The target is a CopG family transcriptional regulator.

Target sequence: MGEQQKALVAQPRPKGGETEKITINLGPVDLGQIDLLVEEGFYSNRTDLIRTAIRNQLAIHAQAVSETVTRRALVLGLQHFSRQDLEAAQAAHQRLDIHVLGLASIASDVTPELALATIESIVVLGAFHASAAVKAALAGRIR

Starting binder: SETMLDYYKEYFYFLMSLAENDEEVEFGIEFWLGHLPQFKEIAKKEEPDFNEEEAEKSIKKMIEEYRASR

In silico complex, binder last:
């Protein structure tokens, strides 16, 4: 039946259409503690616990790092970039790293030139809304 | 044919593709619906003719059909 040691999934349980499976080996003490927490109802399954722990650890590291030029942030859910958002980034000489698990949206009035000037990289697991011209311009930066 | 609602539904099906059991399906539905107010604000900005009532009816129908197909 289904394996509970499947690939990493971010909490709350959204995943990308293009996910990568990882495999890890855990010792019996760790597995025993994980299984106890699941059995007691603190987590719905092993995967739920593992995803939550990874998200928490990533949040700790992101919180400890300050970036002045390029920001990398994981957004769970919806993230929308208006023309004004990107114009502000351009004026500040900032380049954005877009990292979304959910729906990422670039406003339809954003030009390919503005997008190229302000968006360094895109990783979207889920759905990516942008004009065809912007998607074509950013194709080499979409991971 | 690529409306904001189409993208939001693509996000729904992405979440469903990750679910391994009924509990995870229901959690994903609740999580996805939690973004509906934010989605509607974005859709109104992107699509001047966005119809909130029709979108909500379409969403309800999609969820009902998904649950029935499981």

Every structure here was predicted, and every verdict on binding was computed from those structures rather than measured.

The first candidate, E2Y with F14V, was predicted to strengthen binding. Position 2, in a loop, had no lasting target contact before or after. On helix 1, F14 had rested against target L101, L125 and G126, which the smaller valine only grazed. The binder shifted, giving up Y7's hydrogen bond to target K135 and E46's contact with target H80. These losses do not explain the gain, though removing a bulky ring may have allowed a better fit. This became the incumbent.

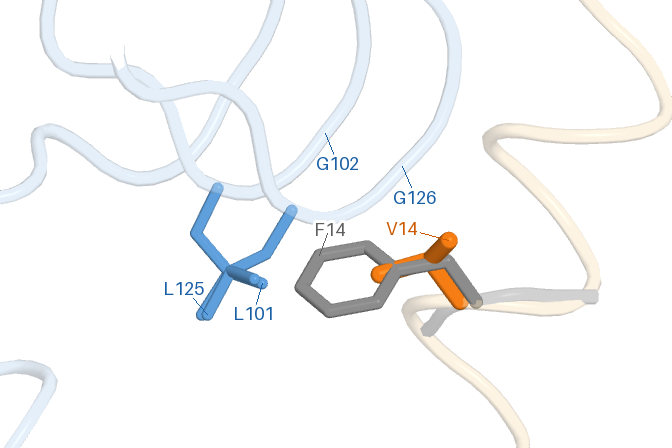
F14V near target L101, L125 and G126, with the old side chain gray, the new one orange and target residues blue. The close-ups each come from a single predicted structure, whose polar contacts are dashed; only those that persist from model to model count as bonds in the text.

E10W with H35Y was far less likely to bind, by the model. E10 on helix 1 had lain against target A127, and H35 on helix 2 against target G77 and L78. The candidate could not be placed reliably, so its new contacts were unknown. Either larger ring may have crowded the interface.

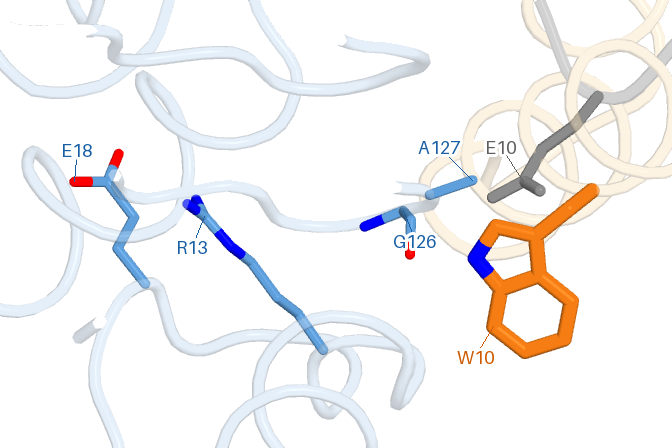
E10W with target R13, E18, G126 and A127.

With M4F and H35D, computed binding went up. On helix 1, M4 had touched only target H129, whereas phenylalanine also covered L103 and S105, plausibly because a broad ring suits that strand surface. D35 stayed against target L78 and hydrogen-bonded to its backbone, as a carboxylate can with an exposed amide NH. In the shifted pose, Y7 regained its bond to target K135, Y8 met target L103 and V14 settled against target L125. Both swaps were carried forward, their separate contributions unknown.

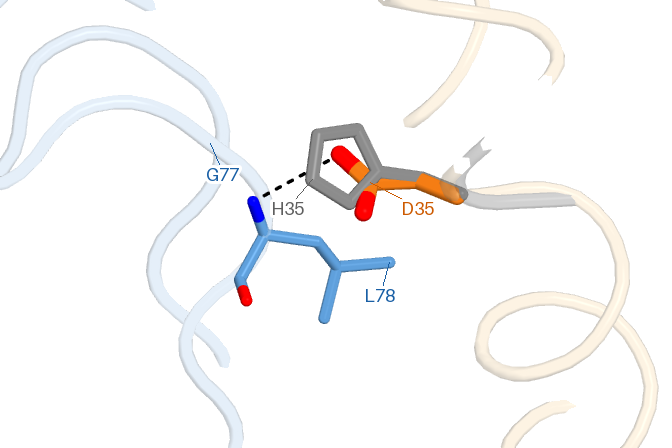
H35D beside target G77 and L78.

E10R plus F31M weakened the modelled interaction. Arginine still touched target A127, and M31 on helix 2 touched target L76 as phenylalanine had. The binder moved, bringing its Y8 to target L78 and its L15 to target L76, so lost contacts were not the explanation. Reversing a charge or replacing a rigid ring with a flexible chain may have been costly.

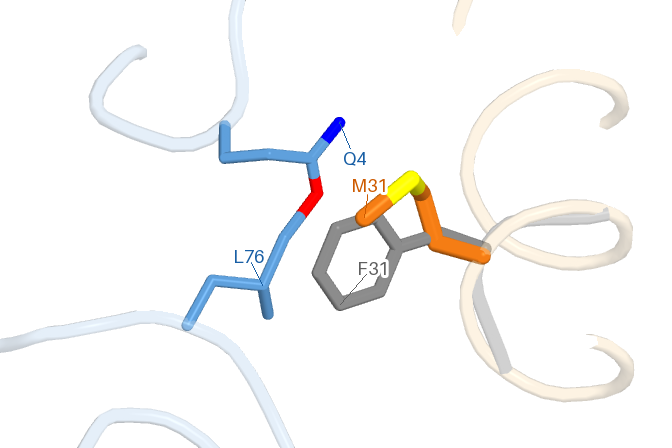
F31M with target Q4 and L76.

Y8I and D35N were predicted to bind much worse, and no dependable pose emerged. Y8 on helix 1 had leaned on target L103, while D35 had bonded to the backbone of target L78. Isoleucine has less reach than tyrosine, and asparagine keeps aspartate's shape without its charge, so either swap could have loosened the fit.

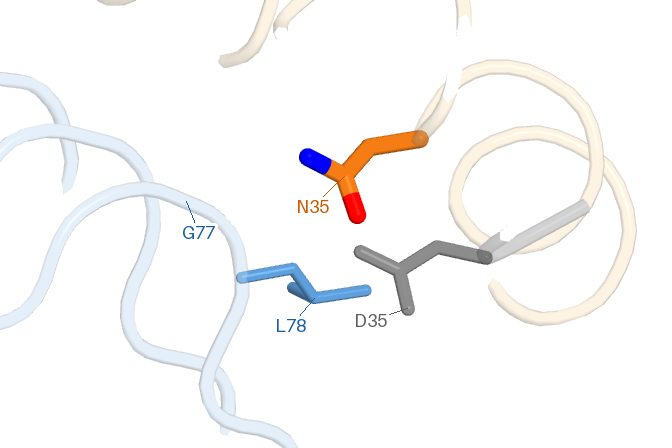
D35N next to target G77 and L78.

Computed binding went down with E10H and N21Q. Histidine added target G126 to the existing A127 contact. In the binder's loop, N21 had brushed target H61, while Q21 lay against target A62 and Q63. The pose changed and binder F31 picked up target G77. The extra contacts brought no predicted benefit and left the decline unexplained.

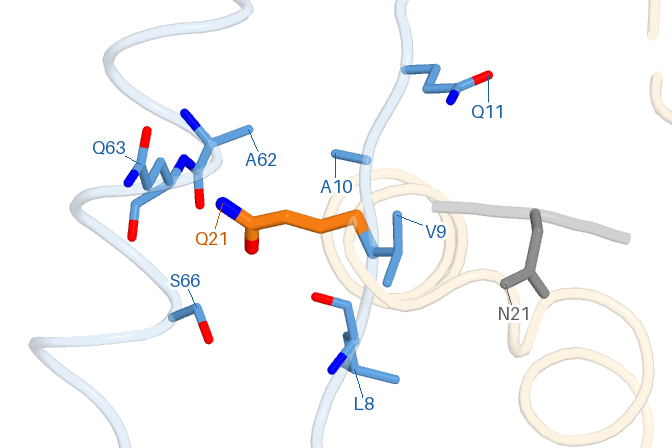
N21Q among target residues including A62, Q63 and S66.

F27H with F39M, both on helix 2, made the modelled interaction stronger. Position 27 had no persistent target contact with either residue, and position 39 only skimmed target L78 in both forms. The effect was probably indirect, perhaps through how the helices sat together. As the binder repositioned, F31 gained target G77, while Y7 lost its bond to target K135 and V14 eased away from target L125. This candidate took over as the incumbent.

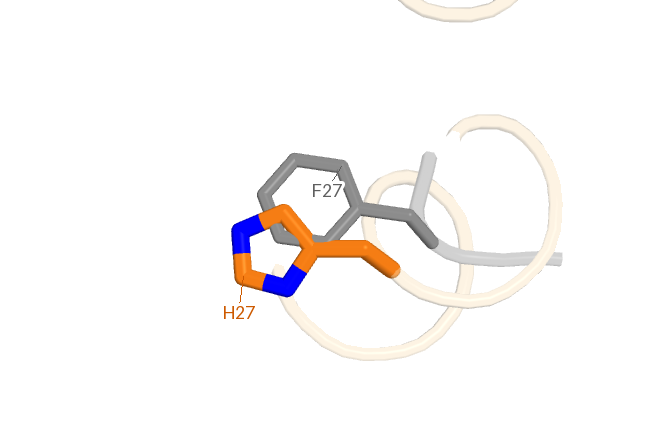
F27H, with no target residue close enough to be drawn.

The pair F31V and E46P was predicted to weaken binding sharply. F31 had covered target L76 and G77. E46, on helix 2, had hydrogen-bonded to target S108, including its backbone, and rested against target H129. The model found no convincing placement. Valine probably lacked the ring's reach, while proline cannot reproduce glutamate's side-chain bonds and tends to disrupt helices.

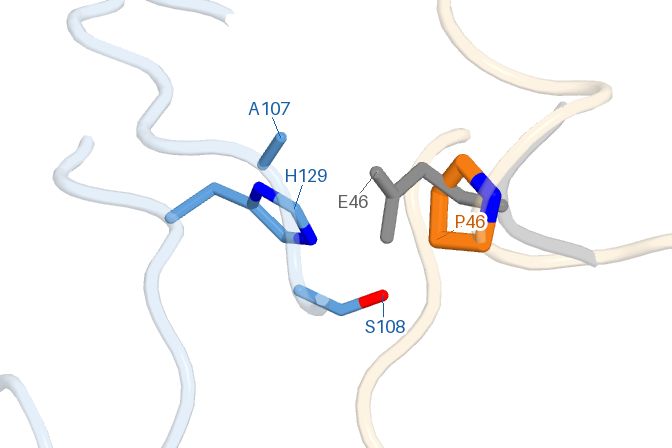
E46P near target A107, S108 and H129.

For L18Y with E46Q, computed binding fell steeply. L18 on helix 1 had sat against target L101, but tyrosine met target T19 instead. Q46 bonded to target T70 in place of S108, and binder Y8 lost target L103. Such different partners suggested a binder displaced from its site, through added bulk at 18, lost charge at 46, or both.

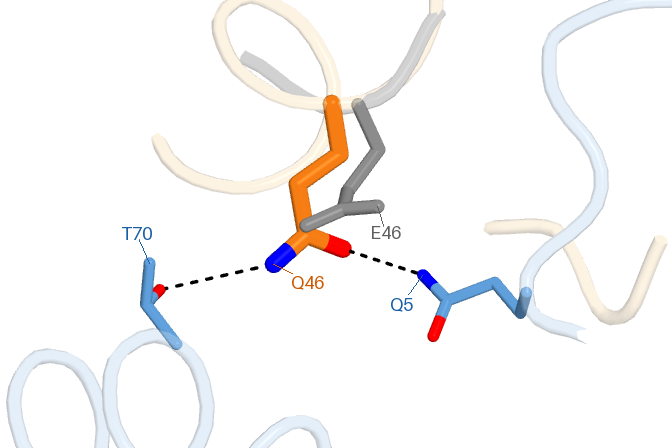
E46Q with target Q5 and T70.

Y7V with L15F, both on helix 1, left the modelled interaction far weaker. Y7 had spanned target L103, A127, F128 and H129, of which valine kept only L103 and H129. Position 15 went from grazing target L76 to grazing G77 and L101. Binder E10 also lost target A127, and E46 lost target H129 and a hydrogen bond to S108. The small valine probably left a gap that phenylalanine, further along the helix, could not fill.

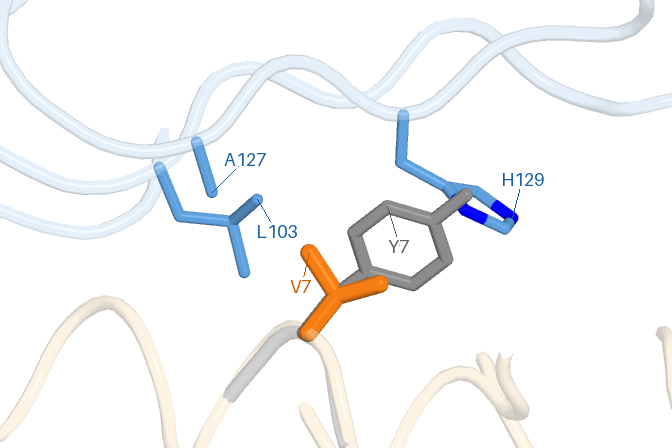
Y7V facing target L103, A127 and H129.

By the model, Y7Q with E46L was much less likely to bind, and it had no trustworthy pose. Glutamine removed the ring that had covered target L103 and A127 through H129, and leucine's side chain could not hydrogen-bond to target S108. Polar replaced aromatic at one site and greasy replaced charged at the other, and either mismatch might have been enough.

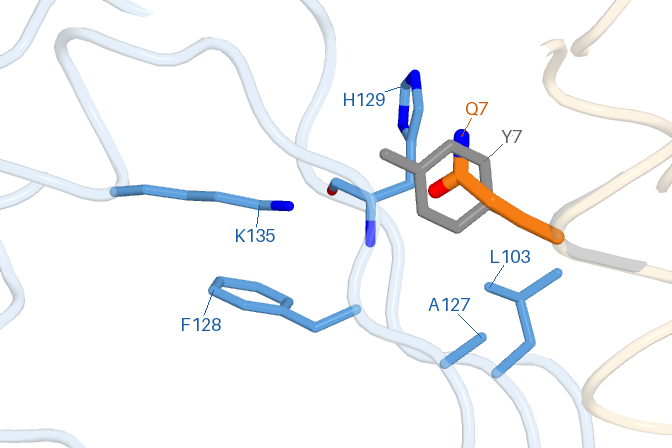
Y7Q with target L103, A127, F128, H129 and K135.

E10R, this time with D35S, was predicted to bind worse. Arginine only brushed target A127. Serine still touched target L78 but lacked the backbone hydrogen bond, perhaps being too short to make it. Binder F31 also lost target G77, and E46 lost target H129. Since E10R had already appeared in a setback, serine could not be singled out.

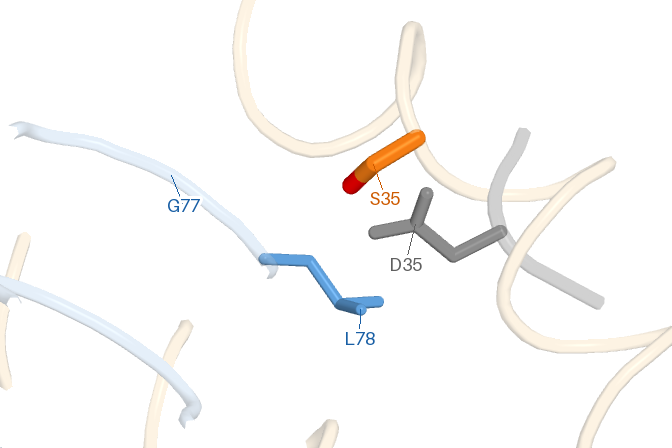
D35S beside target G77 and L78.

E10D and Y11R brought a large drop in computed binding. E10 had touched target A127, and its helix 1 neighbor Y11 had lain over target G77, G102 and L103. No reliable complex was obtained. Glycines leave backbone exposed for a flat ring to lie on, a role that charged, flexible arginine may have filled poorly. The shorter aspartate could also have contributed.

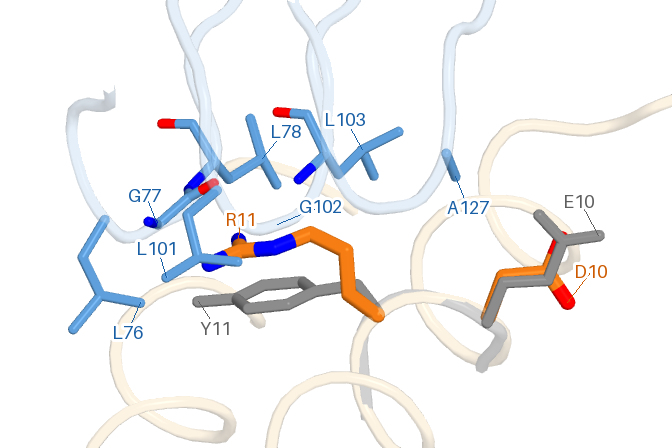
Y11R and E10D with target residues including G77, G102, L103 and A127.

F4L together with Y11L was predicted to weaken binding greatly, leaving the pose uncertain. Leucine kept both positions hydrophobic but removed F4's ring from target L103, S105 and H129, and Y11's from target G77, G102 and L103. Greasiness alone was apparently insufficient at one or both sites.

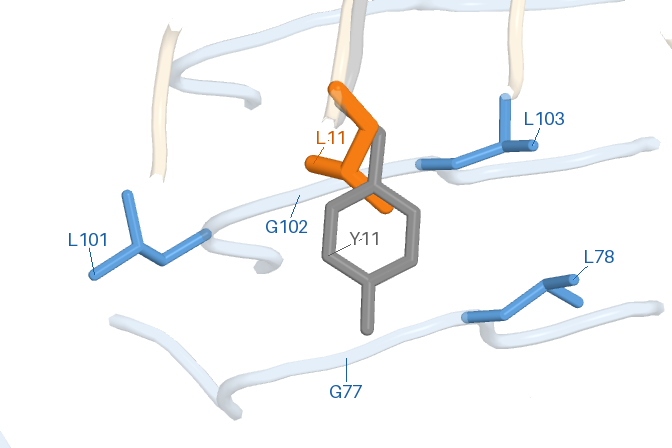
Y11L near target G77, L78, L101, G102 and L103.

The modelled interaction also became much weaker with Y11I and L15K, and the binder could not be positioned with any certainty. Branched isoleucine was probably a poor substitute for tyrosine over the target's glycines. Lysine, meanwhile, introduced a charge where binder L15 had lightly touched the hydrophobic target L76.

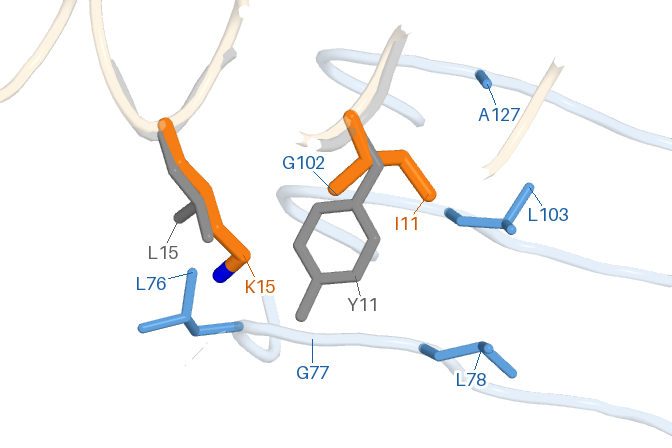
Y11I and L15K with target residues including L76, G77, G102 and L103.

L18M with F31Y left computed binding about the same. Methionine kept leucine's contact with target L101. In a shifted pose, Y31 stayed against target L76 and hydrogen-bonded to its backbone, but no longer covered G77. These conservative swaps seemed tolerated, though the new bond yielded no net gain, and the incumbent stayed.

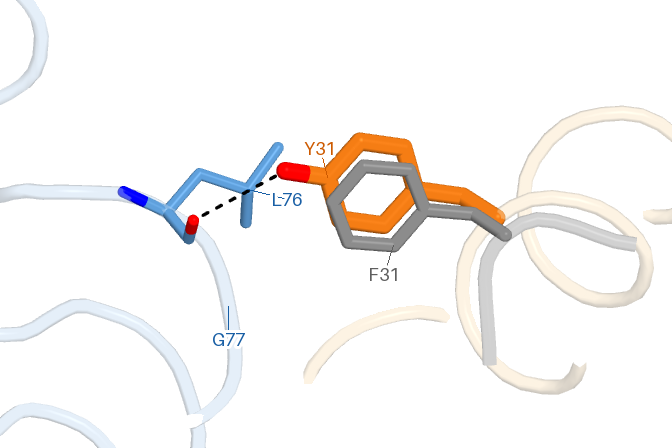
F31Y beside target L76 and G77.

Y7W with L15V was predicted to bind far worse. Tryptophan retained target A127, F128 and H129 but missed L103, while V15 lost leucine's faint touch on target L76. Binder V14 gained target L101, but E10 lost target A127 and E46 lost target H129. Position 7 may need tyrosine's particular shape rather than just any ring, although L15V could have shared the blame.

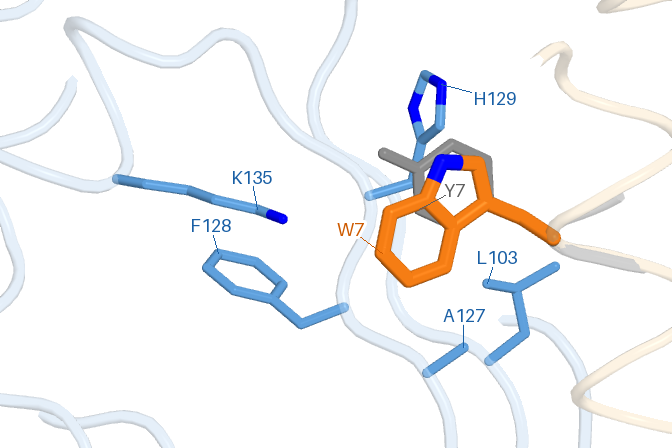
Y7W with target L103, A127, F128, H129 and K135.

With F4H and Q38S, computed binding dropped a long way. Histidine hydrogen-bonded to target H129 but gave up L103 and S105. On helix 2, serine no longer reached target L78 as Q38 had. The binder shifted, and its Y2 met target K15, while Y7, Y8 and E46 lost target A127, L103 and H129 respectively. The new polar bond apparently could not repay the lost packing.

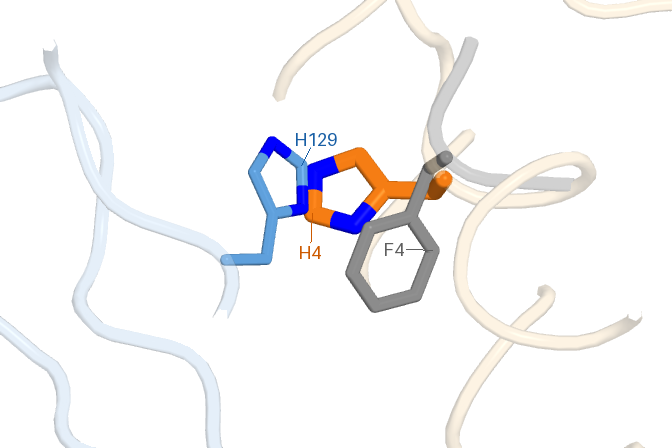
F4H next to target H129.

The best design overall was the candidate that added F27H and F39M to E2Y, F14V, M4F and H35D. It had a confidently modelled interface and was predicted to bind far better than the starting binder.

Final binder: SYTFLDYYKEYFYVLMSLAENDEEVEHGIEFWLGDLPQMKEIAKKEEPDFNEEEAEKSIKKMIEEYRASR

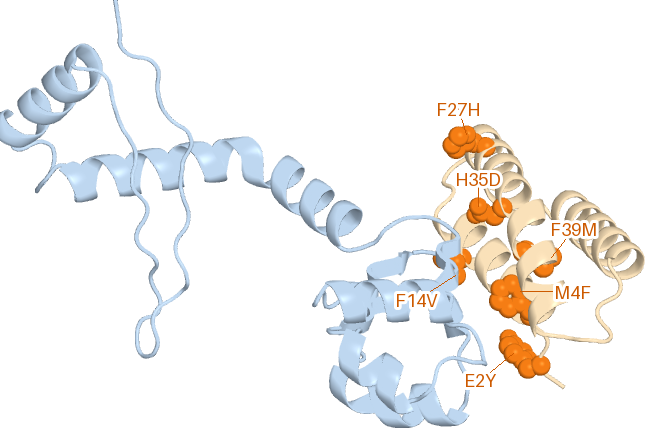
The final complex, with the target pale blue, the binder pale orange and side chains that differ from the start as orange spheres.

Because swaps came in pairs, the preferences at single positions remained inferences. On helix 1, the predictions favored an aromatic face: F4 over target L103, S105 and H129, Y7 across target L103 and A127 through H129, Y8 against target L78 and L103, and Y11 over target G77, G102 and L103. Alongside these, they favored glutamate at 10 by target A127, and leucine or methionine at 18 against target L101.

On helix 2, they favored phenylalanine or tyrosine at 31 against target L76, with Q38 and I42 long enough to reach target L78. Acidic side chains supplied the polar anchors, D35 bonding to the backbone of target L78 and E46 to target S108. Large rings were not needed at binder positions 14, 27 or 39, nor was a hydrogen bond to target K135.

The predictions argued against removing the rings at 4, 7, 8 or 11, using tryptophan at 7, making position 4 polar, or neutralizing D35 or E46. They also gave no reason to trade the packing around target L103 for an extra contact or hydrogen bond elsewhere.